# Mutating an antibody Fv against nitrogen regulatory protein P-II

The surface this antibody covers lies mainly along two helices of nitrogen regulatory protein P-II from Maricaulaceae. It is rich in charged side chains, with leucine, proline and glutamine among them. All structures and outcomes here are computed predictions, and none has been checked by experiment.

Target sequence: MARTVRKKLIAIVETPHLKRLIDLFRQCGVTGFTVLEGREGSGLGGDWTREDVLDATEMKVVLSVMKPETAEKVFELAEPFFARYPGIIYAHDVEVVRGERF

Starting Fv: VH: QVQLVQSGAEVKKPGASVKVSCKAFGYTNPYYLMHWVRQAPGQGLEWVGWILIKSGFHNYAQKFQGRVTMTRDTSISTAYMELSRLRSDDTAVYYCARDYDDVGFPYGLAYWGQGTMVTVSS VL: DIQMTQSPSSVSASVGDRVTIACRASQSIDDALNWYQQRPGKAPQLLIYAASNLASGVPSRFSGSGSGTDFTLTINSLQPEDFATYYCQQNFDALWTFGGGTKLEIK

Computed backbone of the complex, before any changes:
Amino acid sequence: MARTVRKKLIAIVETPHLKRLIDLFRQCGVTGFTVLEGREGSGLGGDWTREDVLDATEMKVVLSVMKPETAEKVFELAEPFFARYPGIIYAHDVEVVRGERF
Amino acid sequence: QVQLVQSGAEVKKPGASVKVSCKAFGYTNPYYLMHWVRQAPGQGLEWVGWILIKSGFHNYAQKFQGRVTMTRDTSISTAYMELSRLRSDDTAVYYCARDYDDVGFPYGLAYWGQGTMVTVSS
Amino acid sequence: DIQMTQSPSSVSASVGDRVTIACRASQSIDDALNWYQQRPGKAPQLLIYAASNLASGVPSRFSGSGSGTDFTLTINSLQPEDFATYYCQQNFDALWTFGGGTKLEIK
């Protein structure tokens, strides 16, 4: 039974910038993704939590599996995005069944 | 201010290839898409594809797969589109264009070259 | 491919008129719809991006509206320089497509 290698890409982005990131994904040919709510987190700029009243900067987590070539397009366009906006994007190899779907 | 200047008009025979250039002035950041759009005489606009300037990765309209090649030379801020196996219905003005947004996200084609007329005479 | 259908294909109007041009997508494209003006012999110029945002330098008599599948460009108080061809264009996915165009002619 053959499994196919793909990239699993994870992006963590502030809620106000989520739509722009998703639009970037679509431009690169990404067709499937899942958005998760961030509960709380910490970084060089300090801590945050979704439950802070007023002005809390909630983060979203975007998960997607894609072909390696698609991931390279996403990273190239995401580089200036994350130079301007807080967050991170990274990927690692995964094996999938039904690889033609990704 | 971004300005796109294209190479001059070309006359080609069927079966030949053409390579159109597009030089960018006033902006040298490699983090953007360069698009190519063509317009046959008296017809509407037709998207050909885009190229990521930094890496050279590209995306072509299905109609042009196998006949178009988009490249760039970042050292001279120039993008290229080559169309091979030309037919008479490839006669068109070919435009380069790019988006306004400097974060690499396209919000429409804000900057256009002057166009390059390519005539394929049978 | 996402197909874009413009209507009407042409319209005749007088200076001062209000003109409305429609664009329909074959599937939902959220707000990923741009409008361009092309004067004869010139390159296209961006008018509206993301359905309703005026591009830099575009007069306020132009407006865009819609989301999903149905979009409208409106020109209030038509001026002589507005006689041109107008194109809608979707950039929802990686395969961009233009509408067929609407030619606006002086009556």

Binder residues are marked HC (heavy chain) or LC (light chain) and numbered sequentially along each chain; unmarked residues belong to the target. Each trial mutates the incumbent, the best design so far.

## Trial 1: valine in place of HC Phe57, tyrosine in place of LC Ala32

If tested, this pair is predicted to come out ahead of the starting design. In CDR-H2, the phenylalanine lies against Glu69, Glu72 and Lys73, whereas the smaller valine meets Glu76. In CDR-L1, tyrosine reaches Asp23 and hydrogen-bonds to it, where alanine has no steady partner. That reach may outweigh the loss of CDR-H2 backbone bonds to Glu76, though either mutation could be responsible. Both carry forward.

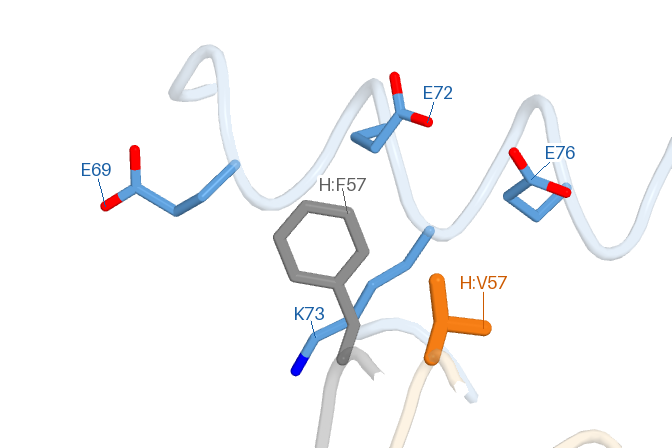
Valine (orange) in place of HC Phe57 (gray), with target Glu69, Glu72, Lys73 and Glu76 (blue). Here and below, any dashes link polar atoms that lie close in one sampled model; the discussion ignores those that don't recur across predictions.

## Trial 2: glutamate in place of HC Ser55, serine in place of HC Asn59 and LC Asn91

Predicted target engagement is greatly reduced, and the incumbent stays. The variant cannot be placed reliably, so only the old contacts offer clues. HC Asn59 grazes Gln27 and Lys73, LC Asn91 makes a backbone hydrogen bond with Gln27, and HC Ser55 rests against Glu76, which could repel an incoming glutamate.

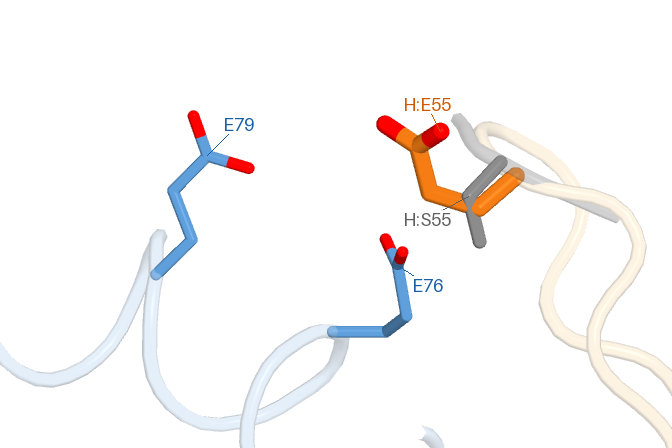
Glutamate in place of HC Ser55, with Glu76 and Glu79.

## Trial 3: proline in place of HC Phe105, serine in place of LC Asp93

Once these mutations are in, affinity is expected to be about the same, so neither is kept. In CDR-H3, proline gives up the phenylalanine's contacts with Leu24 and Gln27, and HC Asp101 loses its salt bridge to Arg20, suggesting that these are dispensable. The serine preserves the backbone bond to Gln27.

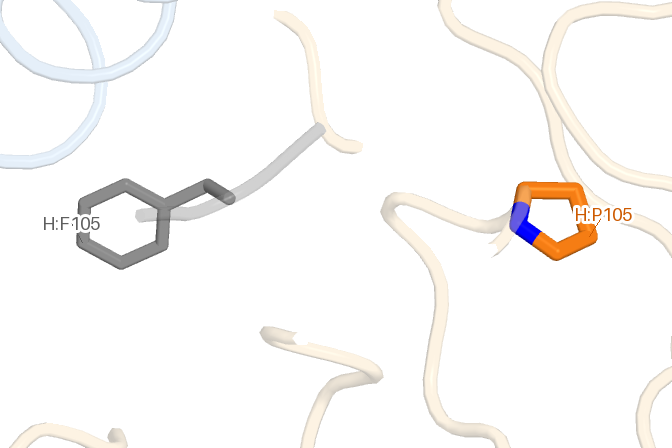
Proline in place of HC Phe105, with the old binder laid onto the new pose.

## Trial 4: valine in place of HC Tyr31, tyrosine in place of HC Val103, threonine in place of LC Asn91

If tested, this variant is predicted to finish roughly level with the incumbent, which stays. The CDR-H1 valine keeps Pro80 but loses Glu79. The CDR-H3 tyrosine retains Arg20 and Arg84, adding Pro80, Tyr85 and a hydrogen bond to Arg84. Threonine maintains the backbone bond to Gln27. Gains and losses may cancel, or each may matter little.

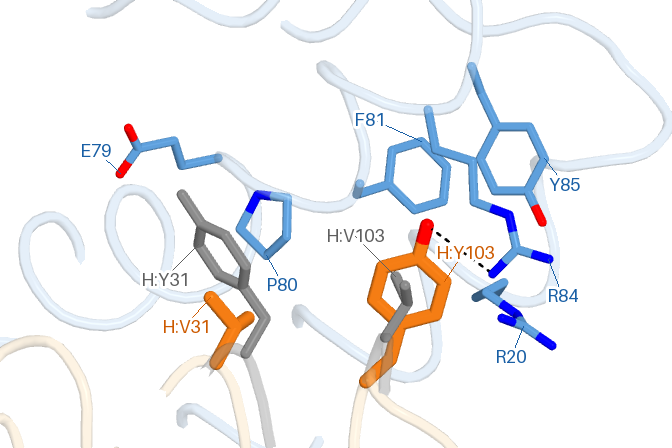
Tyrosine in place of HC Val103 and valine in place of HC Tyr31, with Arg20, Glu79, Pro80, Arg84 and Tyr85.

## Trial 5: phenylalanine in place of HC Tyr31, proline in place of HC Ser55, leucine in place of LC Ala94

Modelled engagement falls far below the incumbent's. No dependable pose emerges. Phenylalanine removes a hydroxyl from the ring beside Glu79 and Pro80, proline constrains the backbone beside Glu76, and leucine adds bulk where the CDR-L3 alanine meets Gln27. Loop distortion and crowding are both plausible.

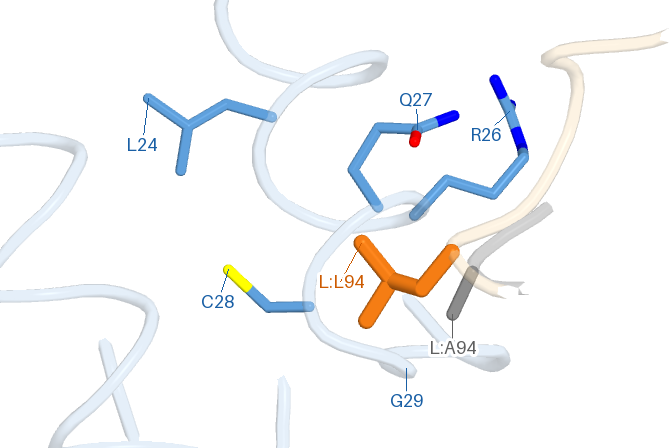
Leucine in place of LC Ala94, laid onto the earlier design's pose, with Arg26, Gln27 and Cys28.

## Trial 6: asparagine in place of HC Ser55, tryptophan in place of LC Ala94

With these in the sequence, predicted affinity is far lower. Both mutations enlarge small residues that sit directly against the target, at Glu76 and Gln27 respectively. There may be too little room, particularly for tryptophan, but the new pose is too uncertain to tell.

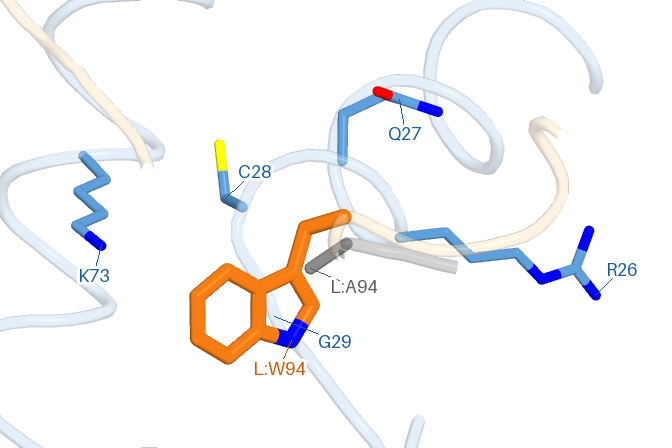
Tryptophan in place of LC Ala94, with Arg26, Gln27 and Lys73.

## Trial 7: glutamate in place of HC Asp101, proline in place of HC Phe105, tyrosine in place of LC Phe92

If tested, this set is expected to beat the incumbent, and it carries forward. Glutamate loses the aspartate's salt bridge to Arg20. Proline leaves Leu24 but keeps Gln27, meets Asp23 and gains a backbone hydrogen bond with Arg20. Tyrosine lies against Arg26 as phenylalanine does. The rigid proline may seat CDR-H3 better, but it brings no gain in trial 3, so its companions probably matter.

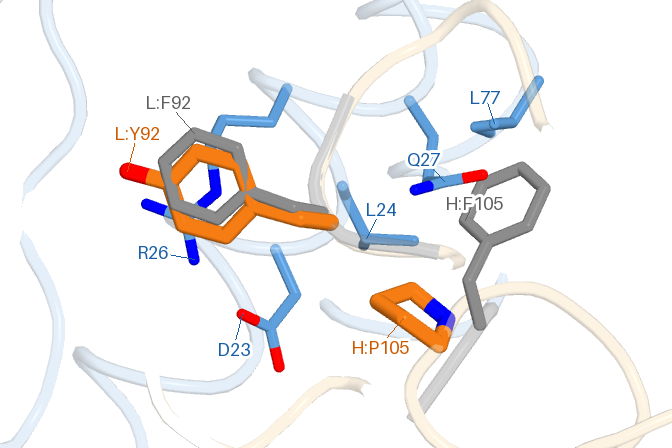
Proline in place of HC Phe105 and tyrosine in place of LC Phe92, with Asp23, Leu24, Arg26 and Gln27.

## Trial 8: arginine in place of HC Lys54, tyrosine in place of HC Val103, serine in place of LC Asp93

Computed engagement is reduced relative to the incumbent. Arginine forms a salt bridge with Glu79 where lysine has no steady contact, but HC Tyr31 loses its hold on that glutamate. The new tyrosine trades valine's Leu77 contact and backbone bond with Arg20 for Pro80, while serine keeps the Gln27 bond. The salt bridge apparently cannot repay these losses.

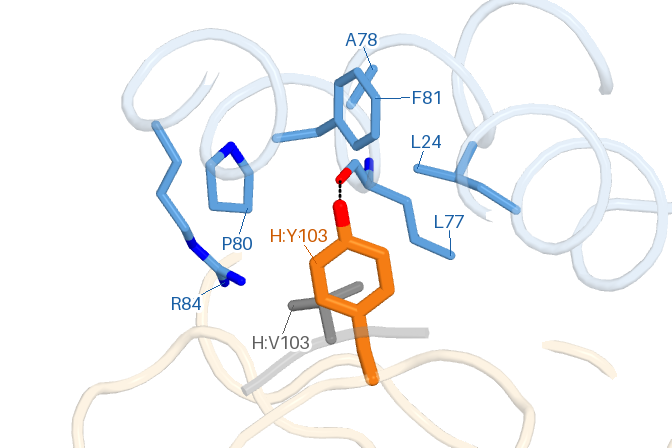
Tyrosine in place of HC Val103, with Leu77, Pro80 and Arg84.

## Trial 9: phenylalanine in place of HC Leu52, serine in place of LC Asn91

Once both are in, affinity is predicted to be higher, and both carry forward. The CDR-H2 phenylalanine keeps leucine's contact with Glu76 and extends to Leu77, plausibly burying more nonpolar surface. Serine preserves the backbone bond to Gln27. Elsewhere, HC Asn59 gains a hydrogen bond to Lys73, while links to Glu79 and Arg84 disappear. Neither mutation can claim the credit alone.

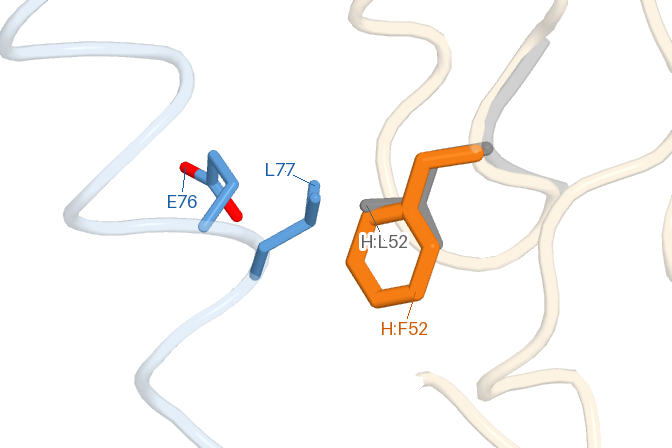
Phenylalanine in place of HC Leu52, with Glu76 and Leu77.

## Trial 10: phenylalanine in place of HC Leu33, proline in place of LC Ala94

If tested, this pair is predicted to fall far behind the incumbent. Its placement on the target is unresolved. HC Leu33 touches Leu77, where a ring may be too bulky. LC Ala94 touches Gln27 and shares a backbone-to-backbone hydrogen bond with Arg26, which proline, lacking an amide hydrogen, may be unable to make.

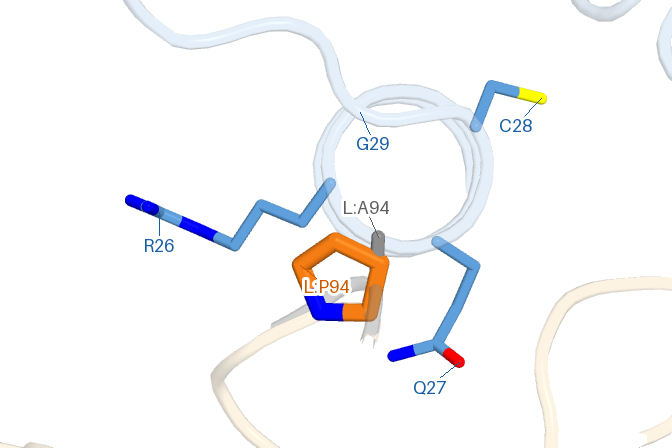
Proline in place of LC Ala94, with Arg26 through Gly29.

## Trial 11: phenylalanine in place of HC Leu33, tyrosine in place of HC Val103, arginine in place of LC Trp96

The predicted effect on engagement is a large reduction. Phenylalanine still meets Leu77, but tyrosine leaves it for Pro80, and HC Trp50 loses it too. Arginine keeps a hydrogen bond to Gln27 without tryptophan's close packing, and LC Ser91 loses its bond there. The fit seems to loosen around both Leu77 and Gln27.

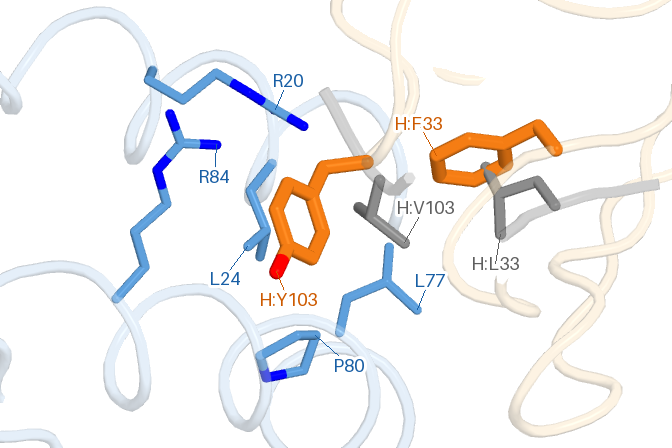
Tyrosine in place of HC Val103 and phenylalanine in place of HC Leu33, with Leu77 and Pro80.

## Trial 12: tyrosine in place of HC Gly104, histidine in place of LC Ala55, proline in place of LC Ala94

With all three present, expected affinity is much lower. Tyrosine reaches Arg20, Leu24 and Leu77, where glycine only brushes Arg20. The CDR-L2 position has no steady contact before or after. Proline touches Arg26, Gln27 and Gly29 but loses the backbone bond with Arg26, and neighbouring LC Asp93 loses its bond to Gln27. Extra contact seems a poor substitute for these bonds.

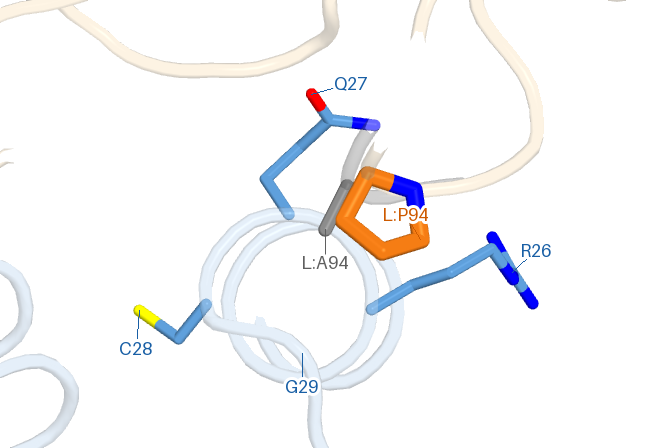
Proline in place of LC Ala94, with Arg26, Gln27 and Gly29.

## Trial 13: serine in place of LC Asp93, arginine in place of LC Trp96

If tested, this variant is expected to trail the incumbent. Arginine again keeps the hydrogen bond to Gln27 but loses the packing. The new serine only skims Arg26, and both it and LC Ser91 lack their backbone bonds to Gln27. Since the same serine holds its bond in trials 3 and 8, arginine is the likelier cause.

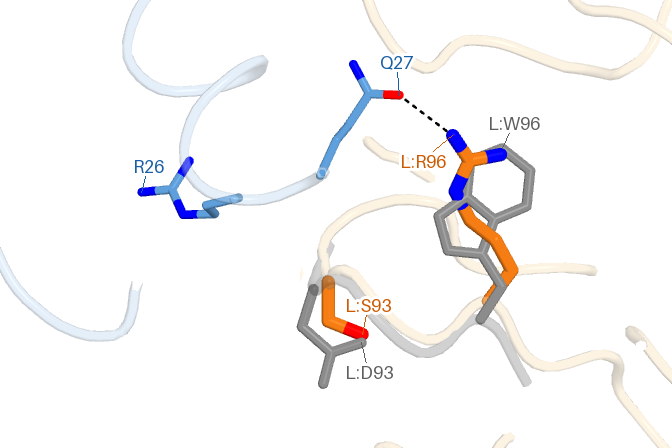
Arginine in place of LC Trp96 and serine in place of LC Asp93, with Arg26 and Gln27.

## Trial 14: threonine in place of HC Pro30 and HC His58, proline in place of LC Ala94

Modelled engagement drops steeply. There is no trustworthy pose to inspect. In the incumbent, HC Pro30 has no steady partner, while HC His58 and LC Ala94 make backbone bonds with Lys73 and Arg26 respectively. The recurring proline is the natural suspect, though the threonines may contribute.

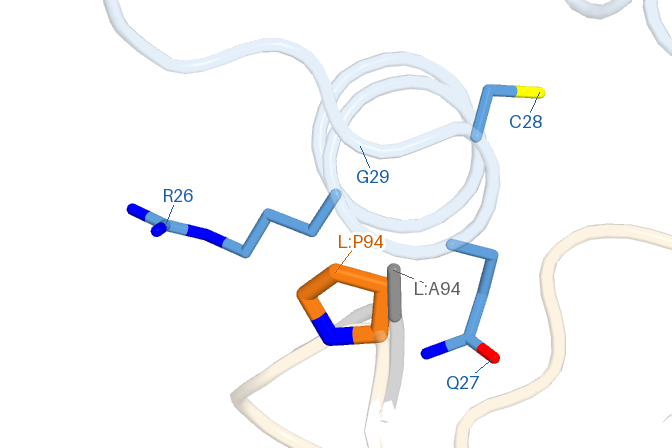
Proline in place of LC Ala94, with Arg26, Gln27 and Cys28.

## Trial 15: lysine in place of HC Val57, asparagine in place of HC Pro105

Once these are in, computed affinity is lower. Valine spans Glu72, Lys73 and Glu76, but lysine meets only Glu76, perhaps repelled by Lys73, which also loses its bond to HC Asn59. The new asparagine gives up proline's contact with Arg20. Fresh polar links elsewhere to Glu76 and Arg20 apparently fail to compensate.

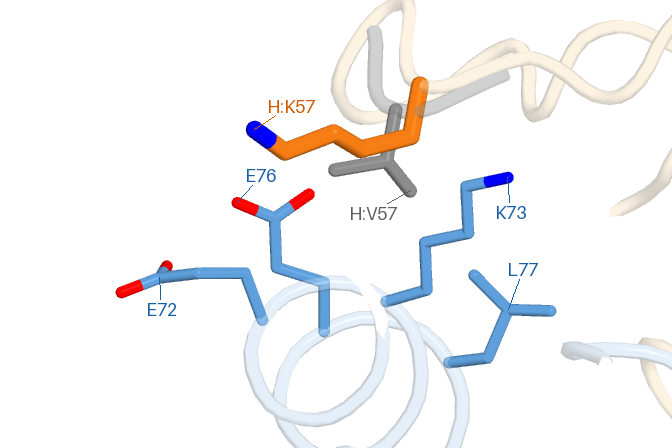
Lysine in place of HC Val57, with Glu72, Lys73 and Glu76.

## Trial 16: serine in place of HC Tyr31, arginine in place of LC Trp96

If tested, this pair is predicted to finish behind the incumbent. Serine retains the Pro80 contact, and HC Lys54 gains a salt bridge to Glu79. Arginine once more hydrogen-bonds to Gln27 without lying against it, which suggests that tryptophan's broad ring matters here.

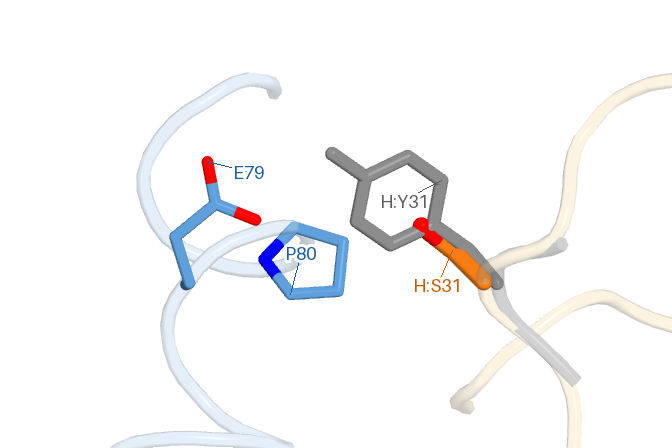
Serine in place of HC Tyr31, with Glu79 and Pro80.

## Trial 17: alanine in place of HC Ser55, aspartate in place of LC Ser91

Predicted engagement is reduced. Alanine still touches Glu76 and aspartate keeps the backbone bond to Gln27, so the direct contacts do not explain the result. The cost may be indirect, as HC Asn59 loses Lys73 and HC Pro106 loses Gln27.

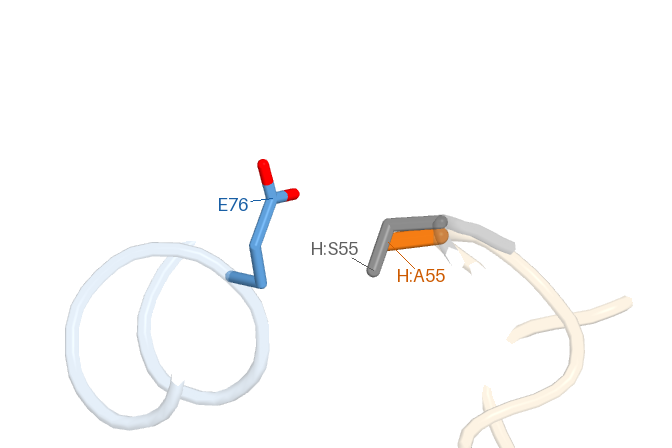
Alanine in place of HC Ser55, with Glu76.

## Trial 18: asparagine in place of HC Ser55, phenylalanine in place of LC Tyr32

With both in the sequence, affinity is expected to be far lower. Asparagine stays against Glu76 and adds a hydrogen bond. Phenylalanine stays against Asp23 but lacks the hydroxyl that bonds to it. Covering a carboxylate without offering a partner could be costly, although this asparagine also accompanies the large drop in trial 6.

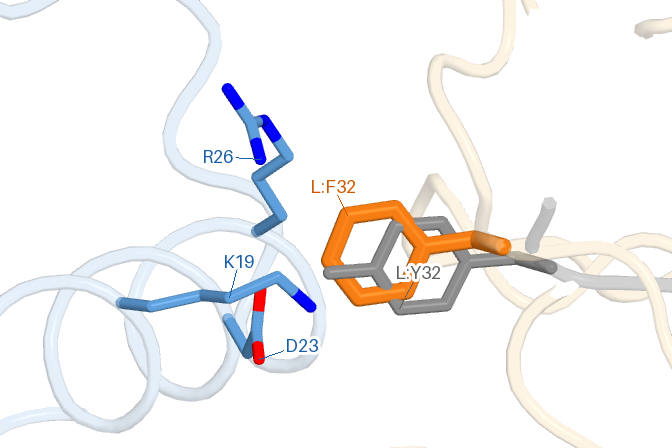
Phenylalanine in place of LC Tyr32, with Lys19, Asp23 and Arg26.

## The resulting design

The best design comes from trial 9 and is predicted to be far better than the start. It carries HC Phe52, HC Val57, HC Glu101, HC Pro105, LC Tyr32, LC Ser91 and LC Tyr92.

Final Fv: VH: QVQLVQSGAEVKKPGASVKVSCKAFGYTNPYYLMHWVRQAPGQGLEWVGWIFIKSGVHNYAQKFQGRVTMTRDTSISTAYMELSRLRSDDTAVYYCARDYEDVGPPYGLAYWGQGTMVTVSS VL: DIQMTQSPSSVSASVGDRVTIACRASQSIDDYLNWYQQRPGKAPQLLIYAASNLASGVPSRFSGSGSGTDFTLTINSLQPEDFATYYCQQSYDALWTFGGGTKLEIK

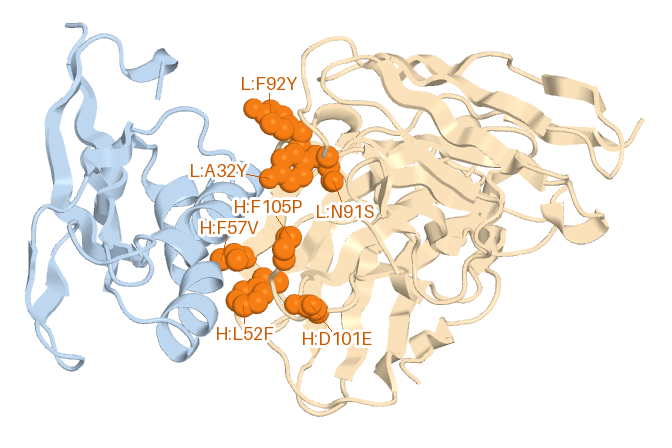
The final complex, with the target pale blue, the binder pale orange and side chains changed from the start as orange spheres.

## What this target wants

Along the helix bearing Asp23 and Gln27, the predictions favor close packing combined with hydrogen bonds. LC Tyr32 offers both to Asp23, as LC Trp96 does to Gln27. LC Ser91, LC Asp93 and the small LC Ala94 make backbone bonds to Gln27 or Arg26, and LC Tyr92 lays a ring against Arg26. Compact HC Pro105 and HC Pro106 cover Arg20, Asp23 and Gln27.

Along the other helix, they favor nonpolar side chains around Leu77: HC Leu33, HC Trp50, HC Phe52 and HC Val103. Small, uncharged HC Ser55 and HC Val57 suit the surface at Glu76, while HC His58 and HC Asn59 hydrogen-bond to Lys73.

The predictions disfavor proline or bulk in place of LC Ala94, arginine in place of LC Trp96, phenylalanine in place of HC Leu33 or LC Tyr32, and every tried replacement of HC Ser55. Because mutations always arrive together, each preference is an inference. Overall, the predictions favor preserving the fit around Gln27 and Leu77 over adding salt bridges at the edges.